Designing a nanobody against a stress responsive alpha-beta barrel domain protein

The target, a stress responsive alpha-beta barrel domain protein from Bacillota: MIQHIVMFKFKESANGKTKAENLREAKEKMMALKDQIPEIQEMEVHFAAEGAAPTNYDYILVSKFNNMEELAIYQKHPAHVAFGKFVTELREPDGRACMDYVL

The starting binder, a nanobody of 121 residues: QVQLVESGGGVVQPGRSLRLSCAASGFTLNSLMIGWYRQAPGKQRELVASIVVLFNYNYYADSVKGRFTISRDNSKNTMYLQMNSLKPEDTAVYYCAKYPRRRIPGDESVWGQGTQVTVSS

Structure prediction before any mutation:
């Protein structure tokens, strides 16, 4: 199993919406990928805790895949590509961190 | 109940164009993922283009980007693939397909029968 972790730092506003609105939309759209992409074994999205340091990341994706090949299929999937373009408008340009590790 | 029927394939010379049609019945009011695939002899089926409704986004494989255009006419319940500047490498059977939604019971993938596109000198 591969654990795929991604964190985003969101802009204070984007596309005419607040950070809170954009976080909710990004969570809803990410969770919808679970229904469209069979390689996703598990997927959770969480927001920063109230009171967390304001310089911390805002959004965390915690997901599992059977192996690196299936992770690559997920990453190339049209719905994931579309999500990537969507979230890029919402996050800071250098506001993405990612880690993949073996379970 | 749910059907996809492709048409518009044929034999053409390199540099020419073809337009494929995919007539759908039984599902497009609920369609989330629909697209075009192709399979060359002895190769695996590959995704060519897809309409990602959730994001209002048209996806294209790198090999066809800028040459192929996917579109949909909801009034005719039909998806199209406009294929310009065709190359011999585009020779394949082209399929339209609908993907299942995992959390909806009985929602299965649906594939058309395929239409042959041959590009040769």
């Amino acid at each position: 199993m591969i654990q795929h972790i991604v964190m985003f730092k969101f802009k204070e506003s984007a596309n005419g919406k607040t950070k809170a609105e954009n976080l909710r939309e990004a969570k809803e759209k990410m969770m919808a990928l679970k229904d469209q992409i069979p390689e996703i074994q598990e997927m959770e999205v969480h927001f920063a805790a109230e009171g967390a340091a304001p310089t911390n990341y805002d959004y965390i994706l915690v997901s599992k895949f059977n192996n690196m090949e299936e992770l690559a299929i997920y990453q190339k999937h049209p719905a994931h590509v579309a999500f990537g373009k969507f979230v890029t408008e919402l996050r800071e340009p250098d506001g993405r961190a990612c880690m993949d590790y073996v379970l | 109940q749910v059907q996809l029927v492709e048409s518009g394939g044929g034999v053409v010379q390199p540099g020419r164009s073809l337009r494929l049609s995919c007539a759908a019945s039984g599902f497009t009011l609920n369609s989330l993922m629909i697209g075009w695939y192709r399979q060359a002899p002895g190769k695996q089926r590959e995704l060519v283009a897809s309409i990602v409704v959730l994001f209002n986004y048209n996806y294209y494989a790198d090999s066809v980007k800028g040459r192929f255009t996917i579109s949909r006419d909801n009034s005719k319940n039909t998806m199209y693939l406009q294929m310009n500047s065709l190359k011999p490498e585009d020779t394949a059977v082209y399929y339209c397909a609908k993907y299942p939604r995992r959390r909806i019971p009985g929602d299965e993938s649906v594939w058309g029968q395929g239409t042959q596109v041959t590009v040769s000198s």

All structures and binding effects described here were inferred by computation, not observed. Residues are numbered sequentially along each chain, not by an antibody scheme.

The site was mostly helical. The binder's second complementarity-determining region (CDR2) covered a largely nonpolar patch running from target Pro78 to Phe86 and reached target Lys29 and Leu33. Met33 of CDR1 also met target Pro78, while CDR3 arginines lay against target Asp35. Each variant was built on the running best, initially the starting binder, and its replacements were kept only if predicted binding improved.

The p.Leu54Ser/p.Tyr57Phe variant was predicted to bind about as strongly as the running best and was not kept. In CDR2, Ser54 exchanged leucine's glancing contacts with target Lys29, Ala32 and Gln36 for a backbone hydrogen bond to Lys29. Phe57 lay against target Val81, Ala82 and Lys85 just as tyrosine had, suggesting that the hydroxyl was dispensable.

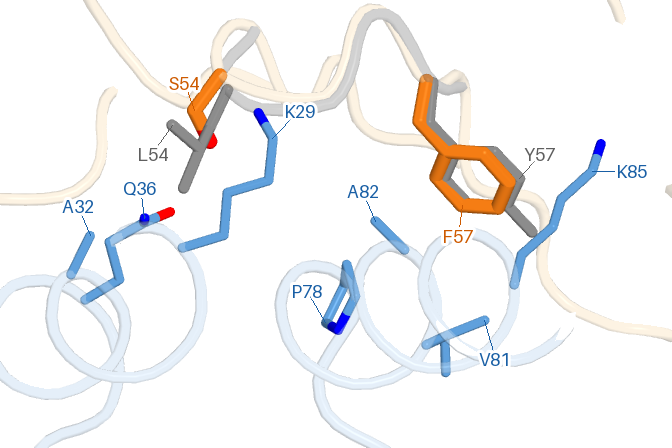
Binder p.Leu54Ser/p.Tyr57Phe, with old side chains gray, new ones orange, and target residues including Lys29, Val81 and Lys85 blue. The close-ups each come from a single predicted structure, whose polar contacts are dashed; only those that persist from model to model count as bonds in the text.

With p.Leu32Phe/p.Tyr99Ser, predicted affinity rose, and this became the running best. In CDR1, Leu32 had only grazed target Gln36, whereas Phe32 rested against both Gln36 and Ala79. Ser99 in CDR3 brushed target Gln36, where tyrosine had made no lasting contact, and binder Arg102 gained hydrogen bonds to the target backbone at Lys34 and Ile37. The ring at 32 plausibly filled space that leucine left open, though either replacement could have contributed.

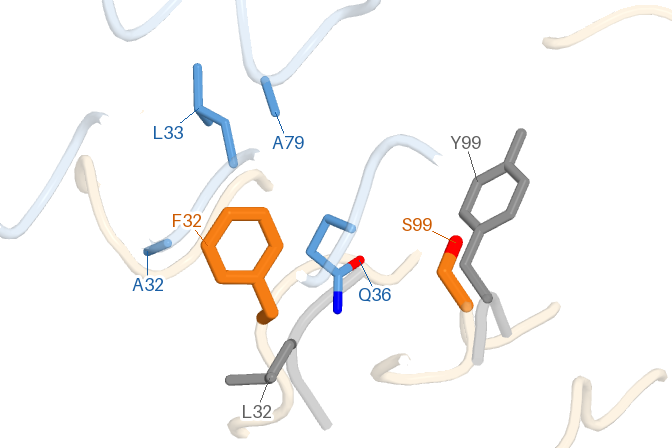
Binder p.Leu32Phe/p.Tyr99Ser beside target Ala32, Leu33, Gln36 and Ala79.

For p.Phe32Trp/p.Tyr57Asn, modelled binding deteriorated sharply relative to the running best. The variant could not be placed reliably on the target, so its contacts were unknown. Tryptophan may have been too large beside target Gln36 and Ala79, or the small, polar asparagine may have left target Val81, Ala82 and Lys85 uncovered.

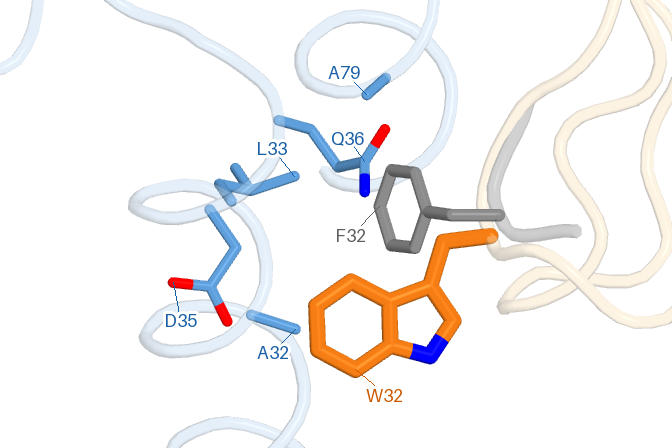
Binder p.Phe32Trp beside target Ala32, Leu33, Gln36 and Ala79.

The p.Val52Tyr/p.Phe55Leu form was predicted to perform far worse than the running best, and no dependable complex emerged. In CDR2, Val52 had sat against target Pro78, Ala79 and Ala82, while Phe55 had reached target Lys29, Leu33, Ala82, Phe83 and Phe86. Enlarging one side chain while shrinking the other probably spoiled a close hydrophobic fit.

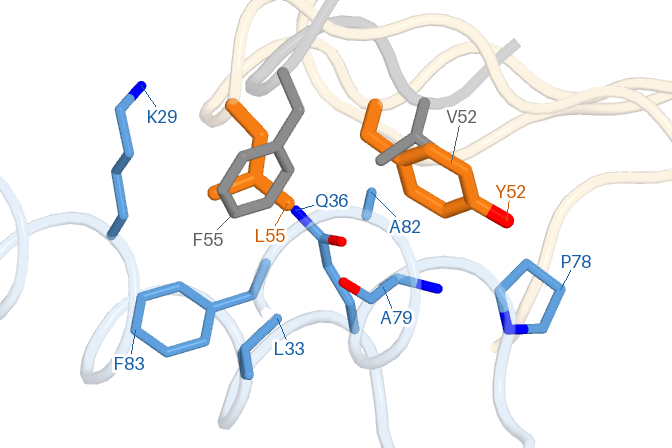
Binder p.Val52Tyr/p.Phe55Leu beside target Leu33, Pro78, Ala82 and Phe83.

The computed outcome of p.Ser50Asn/p.Leu54Asn/p.Arg101Met was a loss of binding strength. In CDR2, Asn50 met target Pro78 more fully than serine had, and Asn54 traded leucine's packing against target Lys29 for a backbone hydrogen bond. In CDR3, Met101 touched target Asp35 but could not keep arginine's salt bridge, and Arg102 lost its bond to target Ile37. The missing charge pair was one plausible cause.

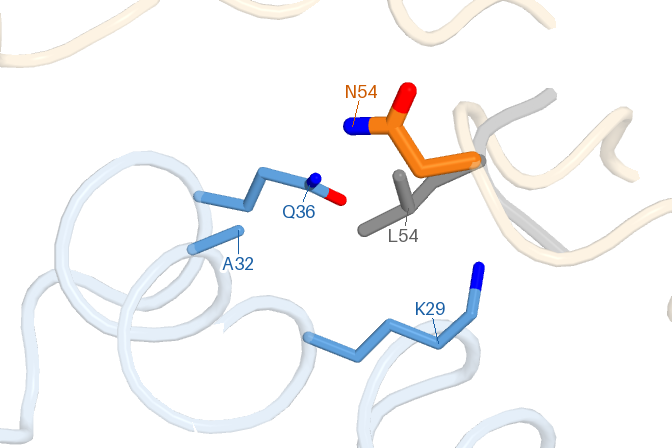
Binder p.Leu54Asn beside target Lys29, Ala32 and Gln36.

The p.Val52Trp/p.Phe55Met variant was predicted to bind far less strongly than the running best, with no trustworthy placement. Tryptophan likely crowded valine's space against target Pro78, Ala79 and Ala82. Methionine, though hydrophobic, offered no flat ring to target Phe83 and Phe86.

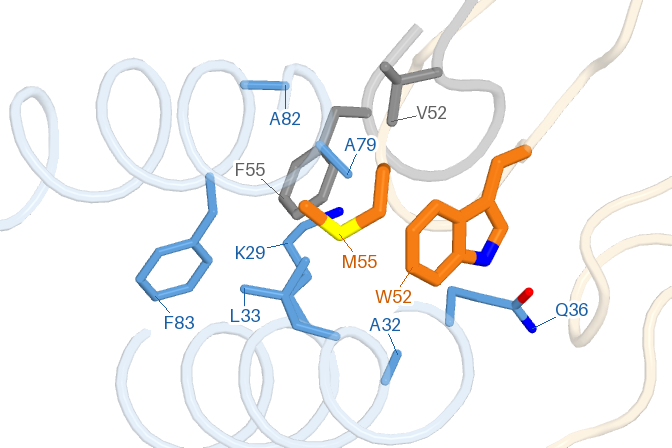
Binder p.Val52Trp/p.Phe55Met beside target Leu33, Ala79, Ala82 and Phe83.

When the binder carried p.Phe32Leu/p.Ser99Pro/p.Ser109Ala, its expected affinity fell. Leu32 gave up the ring's contacts with target Gln36 and Ala79, Pro99 lost serine's light touch on Gln36, and position 109 in CDR3 stayed out of steady contact. Binder Arg102 also lost its bonds to target Lys34 and Ile37, suggesting that position 32, 99 or both helped to seat CDR3.

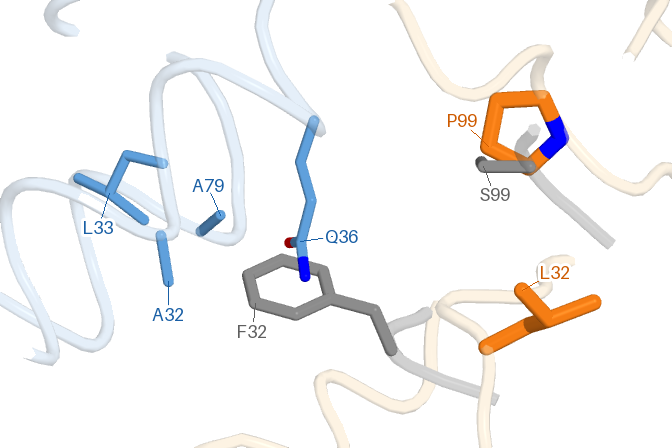
Binder p.Phe32Leu/p.Ser99Pro beside target Ala32, Leu33, Gln36 and Ala79.

For p.Phe55Ser/p.Arg103Trp, predicted binding deteriorated greatly, and the binder's position became uncertain. Serine was presumably too small and polar to replace a ring among target Leu33, Phe83 and Phe86. Tryptophan also removed a positive charge from CDR3 beside target Asp35, which may have added to the damage.

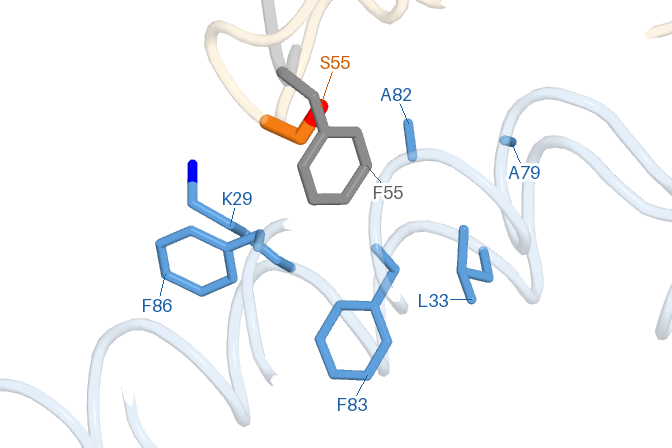
Binder p.Phe55Ser beside target Lys29, Leu33, Phe83 and Phe86.

The p.Met33Gln/p.Tyr59Trp form performed better in the predictions and became the running best. Binder Met33 had rested against target His77 and Pro78, whereas Gln33 only skimmed these, along with Gln36 and Ala79. In CDR2, Trp59 covered target Pro78 and Val81, where tyrosine in the preceding design had met only Pro78. Aromatic faces stack well against proline, so the broader ring may have outweighed the looser contact at 33.

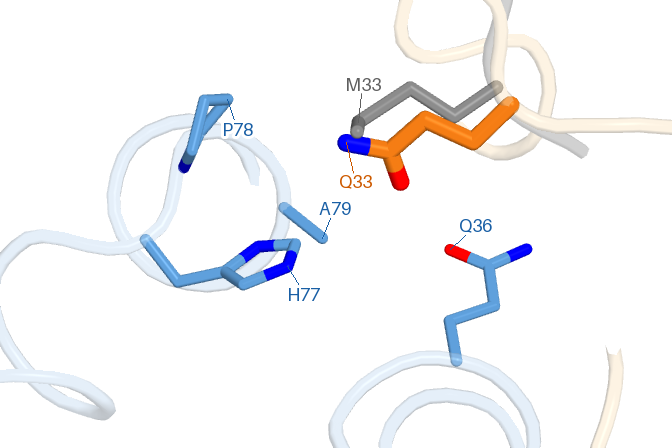
Binder p.Met33Gln beside target Gln36, His77, Pro78 and Ala79.

The outcome of p.Val52Ile/p.Phe55Tyr/p.Tyr57Asp was a large predicted loss of binding, without a credible complex to inspect. Two of these CDR2 replacements were conservative, yet they added bulk near target Ala79 and a hydroxyl near target Phe83. The third put a charge where a ring had covered target Val81 and Ala82. Any of them could have upset this nonpolar patch.

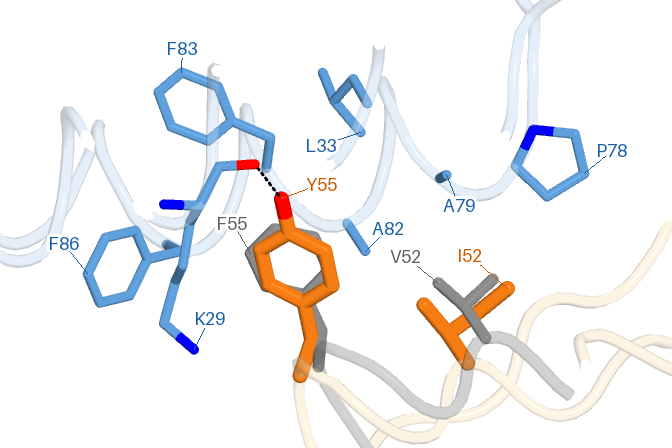
Binder p.Val52Ile/p.Phe55Tyr beside target Pro78, Ala79, Phe83 and Phe86.

The p.Tyr57Phe/p.Ser109Asp variant was computed to bind about as strongly as the running best and was set aside. Binder Phe57 again preserved the contacts with target Val81, Ala82 and Lys85, and neither serine nor aspartate at 109 engaged the target steadily.

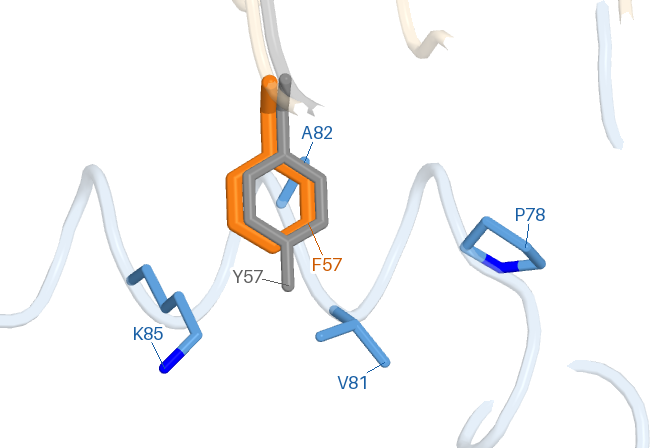
Binder p.Tyr57Phe beside target Pro78, Val81, Ala82 and Lys85.

With p.Arg101His/p.Arg102Ala, predicted affinity fell steeply. Binder His101 still touched target Asp35 but lacked the salt bridge. Ala102 kept a backbone-to-backbone bond with Asp35 but lost arginine's hydrogen bonds to the target backbone at Lys34, Pro38 and Ile40. Long, positive hydrogen bond donors apparently suited this acidic edge, and a new salt bridge from binder Arg103 to Asp35 did not compensate.

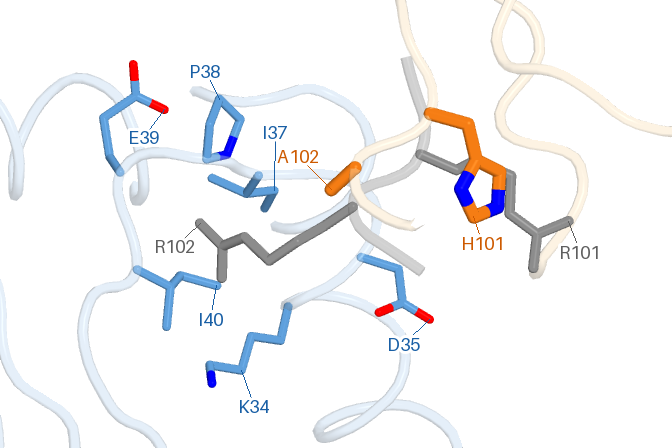
Binder p.Arg101His/p.Arg102Ala beside target Lys34, Asp35, Pro38 and Ile40.

For p.Phe55Trp/p.Arg102His, computed binding deteriorated severely, and no reliable arrangement was found. Tryptophan may have overfilled the space among target Lys29, Ala82, Phe83 and Phe86, while histidine probably lacked arginine's reach to the target backbone.

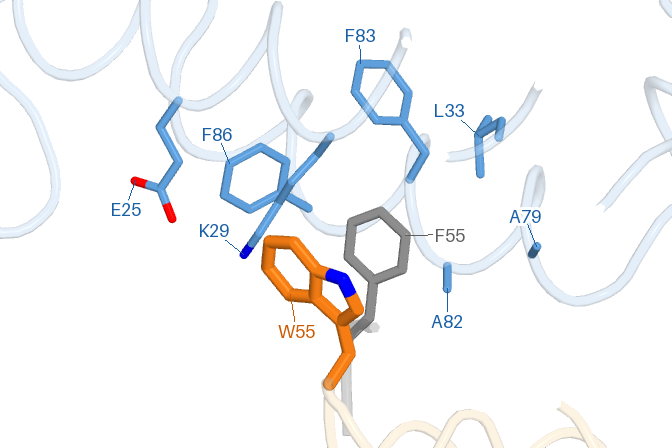
Binder p.Phe55Trp, laid onto the earlier design's pose, beside target Lys29, Ala82, Phe83 and Phe86.

The p.Gln33Met/p.Tyr57Phe/p.Ser109Asp form was predicted to outperform the running best and took its place. Binder Met33 restored close contact with target His77 and Pro78, Phe57 kept tyrosine's partners, and Asp109 had none. The latter two replacements had been neutral together, so the gain pointed to methionine, whose nonpolar chain probably fitted those target rings better. By extension, Trp59 was the likelier source of the earlier gain. Elsewhere, binder Phe32 regained target Gln36 and Ala79, while Arg101 lost its salt bridge to target Asp35, which was evidently not essential.

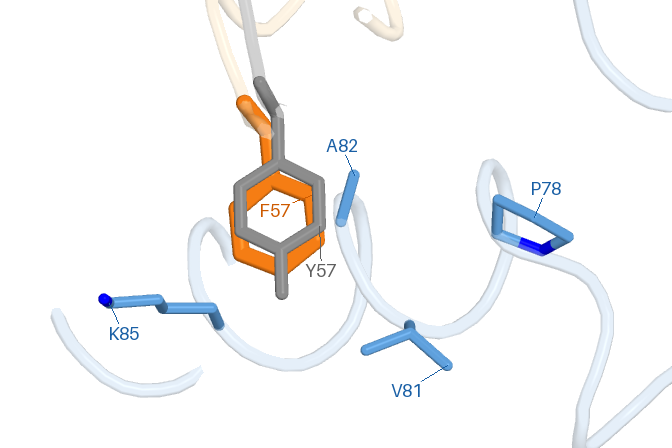
Binder p.Tyr57Phe with target Pro78, Val81, Ala82 and Lys85.

The modelled outcome of p.Phe32Met/p.Met33Leu was a large loss of binding. Binder Phe32 had lain against target Ala32, Leu33, Gln36 and Ala79, and methionine held none of them. The branched leucine at binder position 33 only grazed target Gln36 and His77. Hydrogen bonds from binder Pro100, Arg101 and Arg103 to target Gln36 also vanished, suggesting that CDR1 packing supported CDR3.

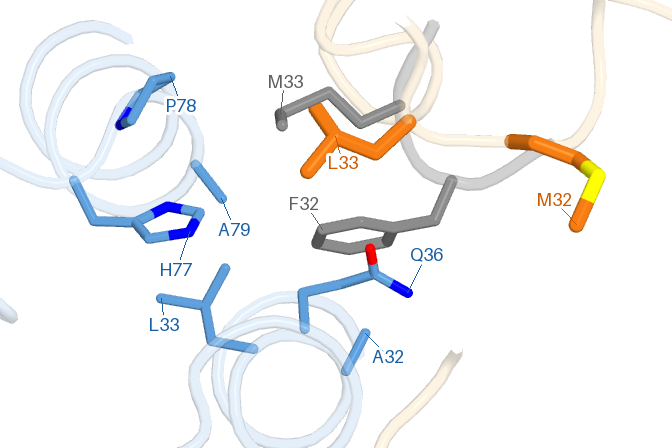
Binder p.Phe32Met/p.Met33Leu beside target Gln36, His77, Pro78 and Ala79.

The p.Phe32Pro/p.Trp59Tyr variant was predicted to bind far less strongly than the running best. Of the phenyl ring's partners, binder Pro32 retained only target Gln36, and the CDR3 hydrogen bonds to Gln36 were again lost, although Arg101 recovered its salt bridge. Binder Tyr59 touched target Val81 as well as tryptophan's partner Pro78, so the contacts pointed more to position 32, without isolating it.

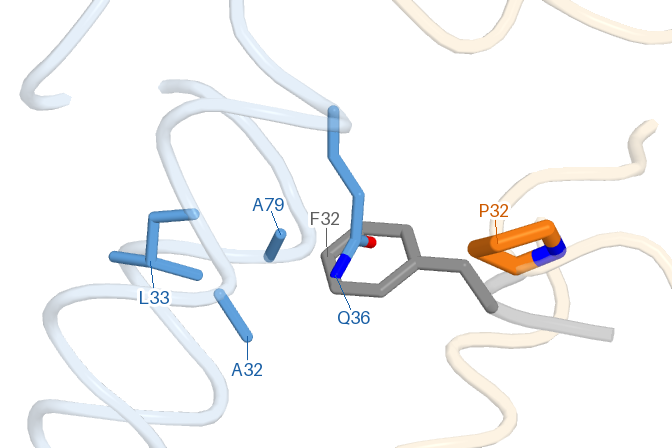
Binder p.Phe32Pro beside target Ala32, Leu33, Gln36 and Ala79.

The overall best design differed from the start by p.Leu32Phe/p.Tyr57Phe/p.Tyr59Trp/p.Tyr99Ser/p.Ser109Asp. It was predicted to bind far better than the starting nanobody, and its interface was modelled with confidence.

Its sequence: QVQLVESGGGVVQPGRSLRLSCAASGFTLNSFMIGWYRQAPGKQRELVASIVVLFNFNWYADSVKGRFTISRDNSKNTMYLQMNSLKPEDTAVYYCAKSPRRRIPGDEDVWGQGTQVTVSS

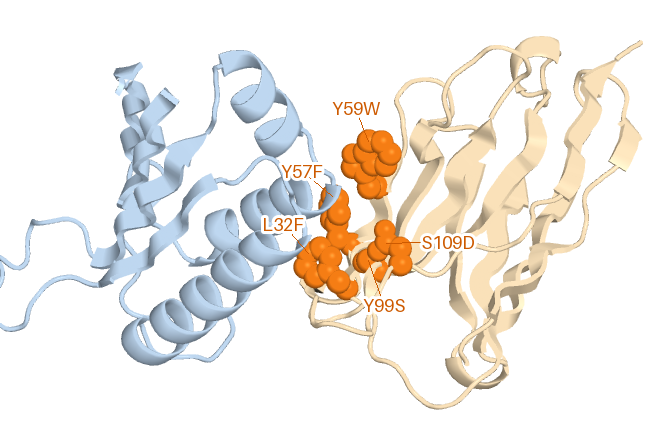
The whole final complex, with the target pale blue, the binder pale orange, and side chains that differ from the start as orange spheres.

Against this target, the predictions favored a closely fitted hydrophobic surface over the helices. On the binder, that meant phenylalanine at 32 against target Gln36 and Ala79, methionine at 33 and probably tryptophan at 59 against target Pro78, a compact valine at 52, and phenylalanine at 55 against target Phe83 and Phe86. Either phenylalanine or tyrosine served at 57. Beside target Asp35 and Gln36, they favored an arginine-rich CDR3, which in the final design made hydrogen bonds through Arg103 and the backbone of Pro100 and Arg101.

The predictions disfavored every variant that replaced binder Phe32 or Phe55, even with another aromatic residue, as well as those that enlarged Val52, put a small polar residue at 57 or removed CDR3 arginines. Because these replacements always came in combination, the cost of each alone remained uncertain.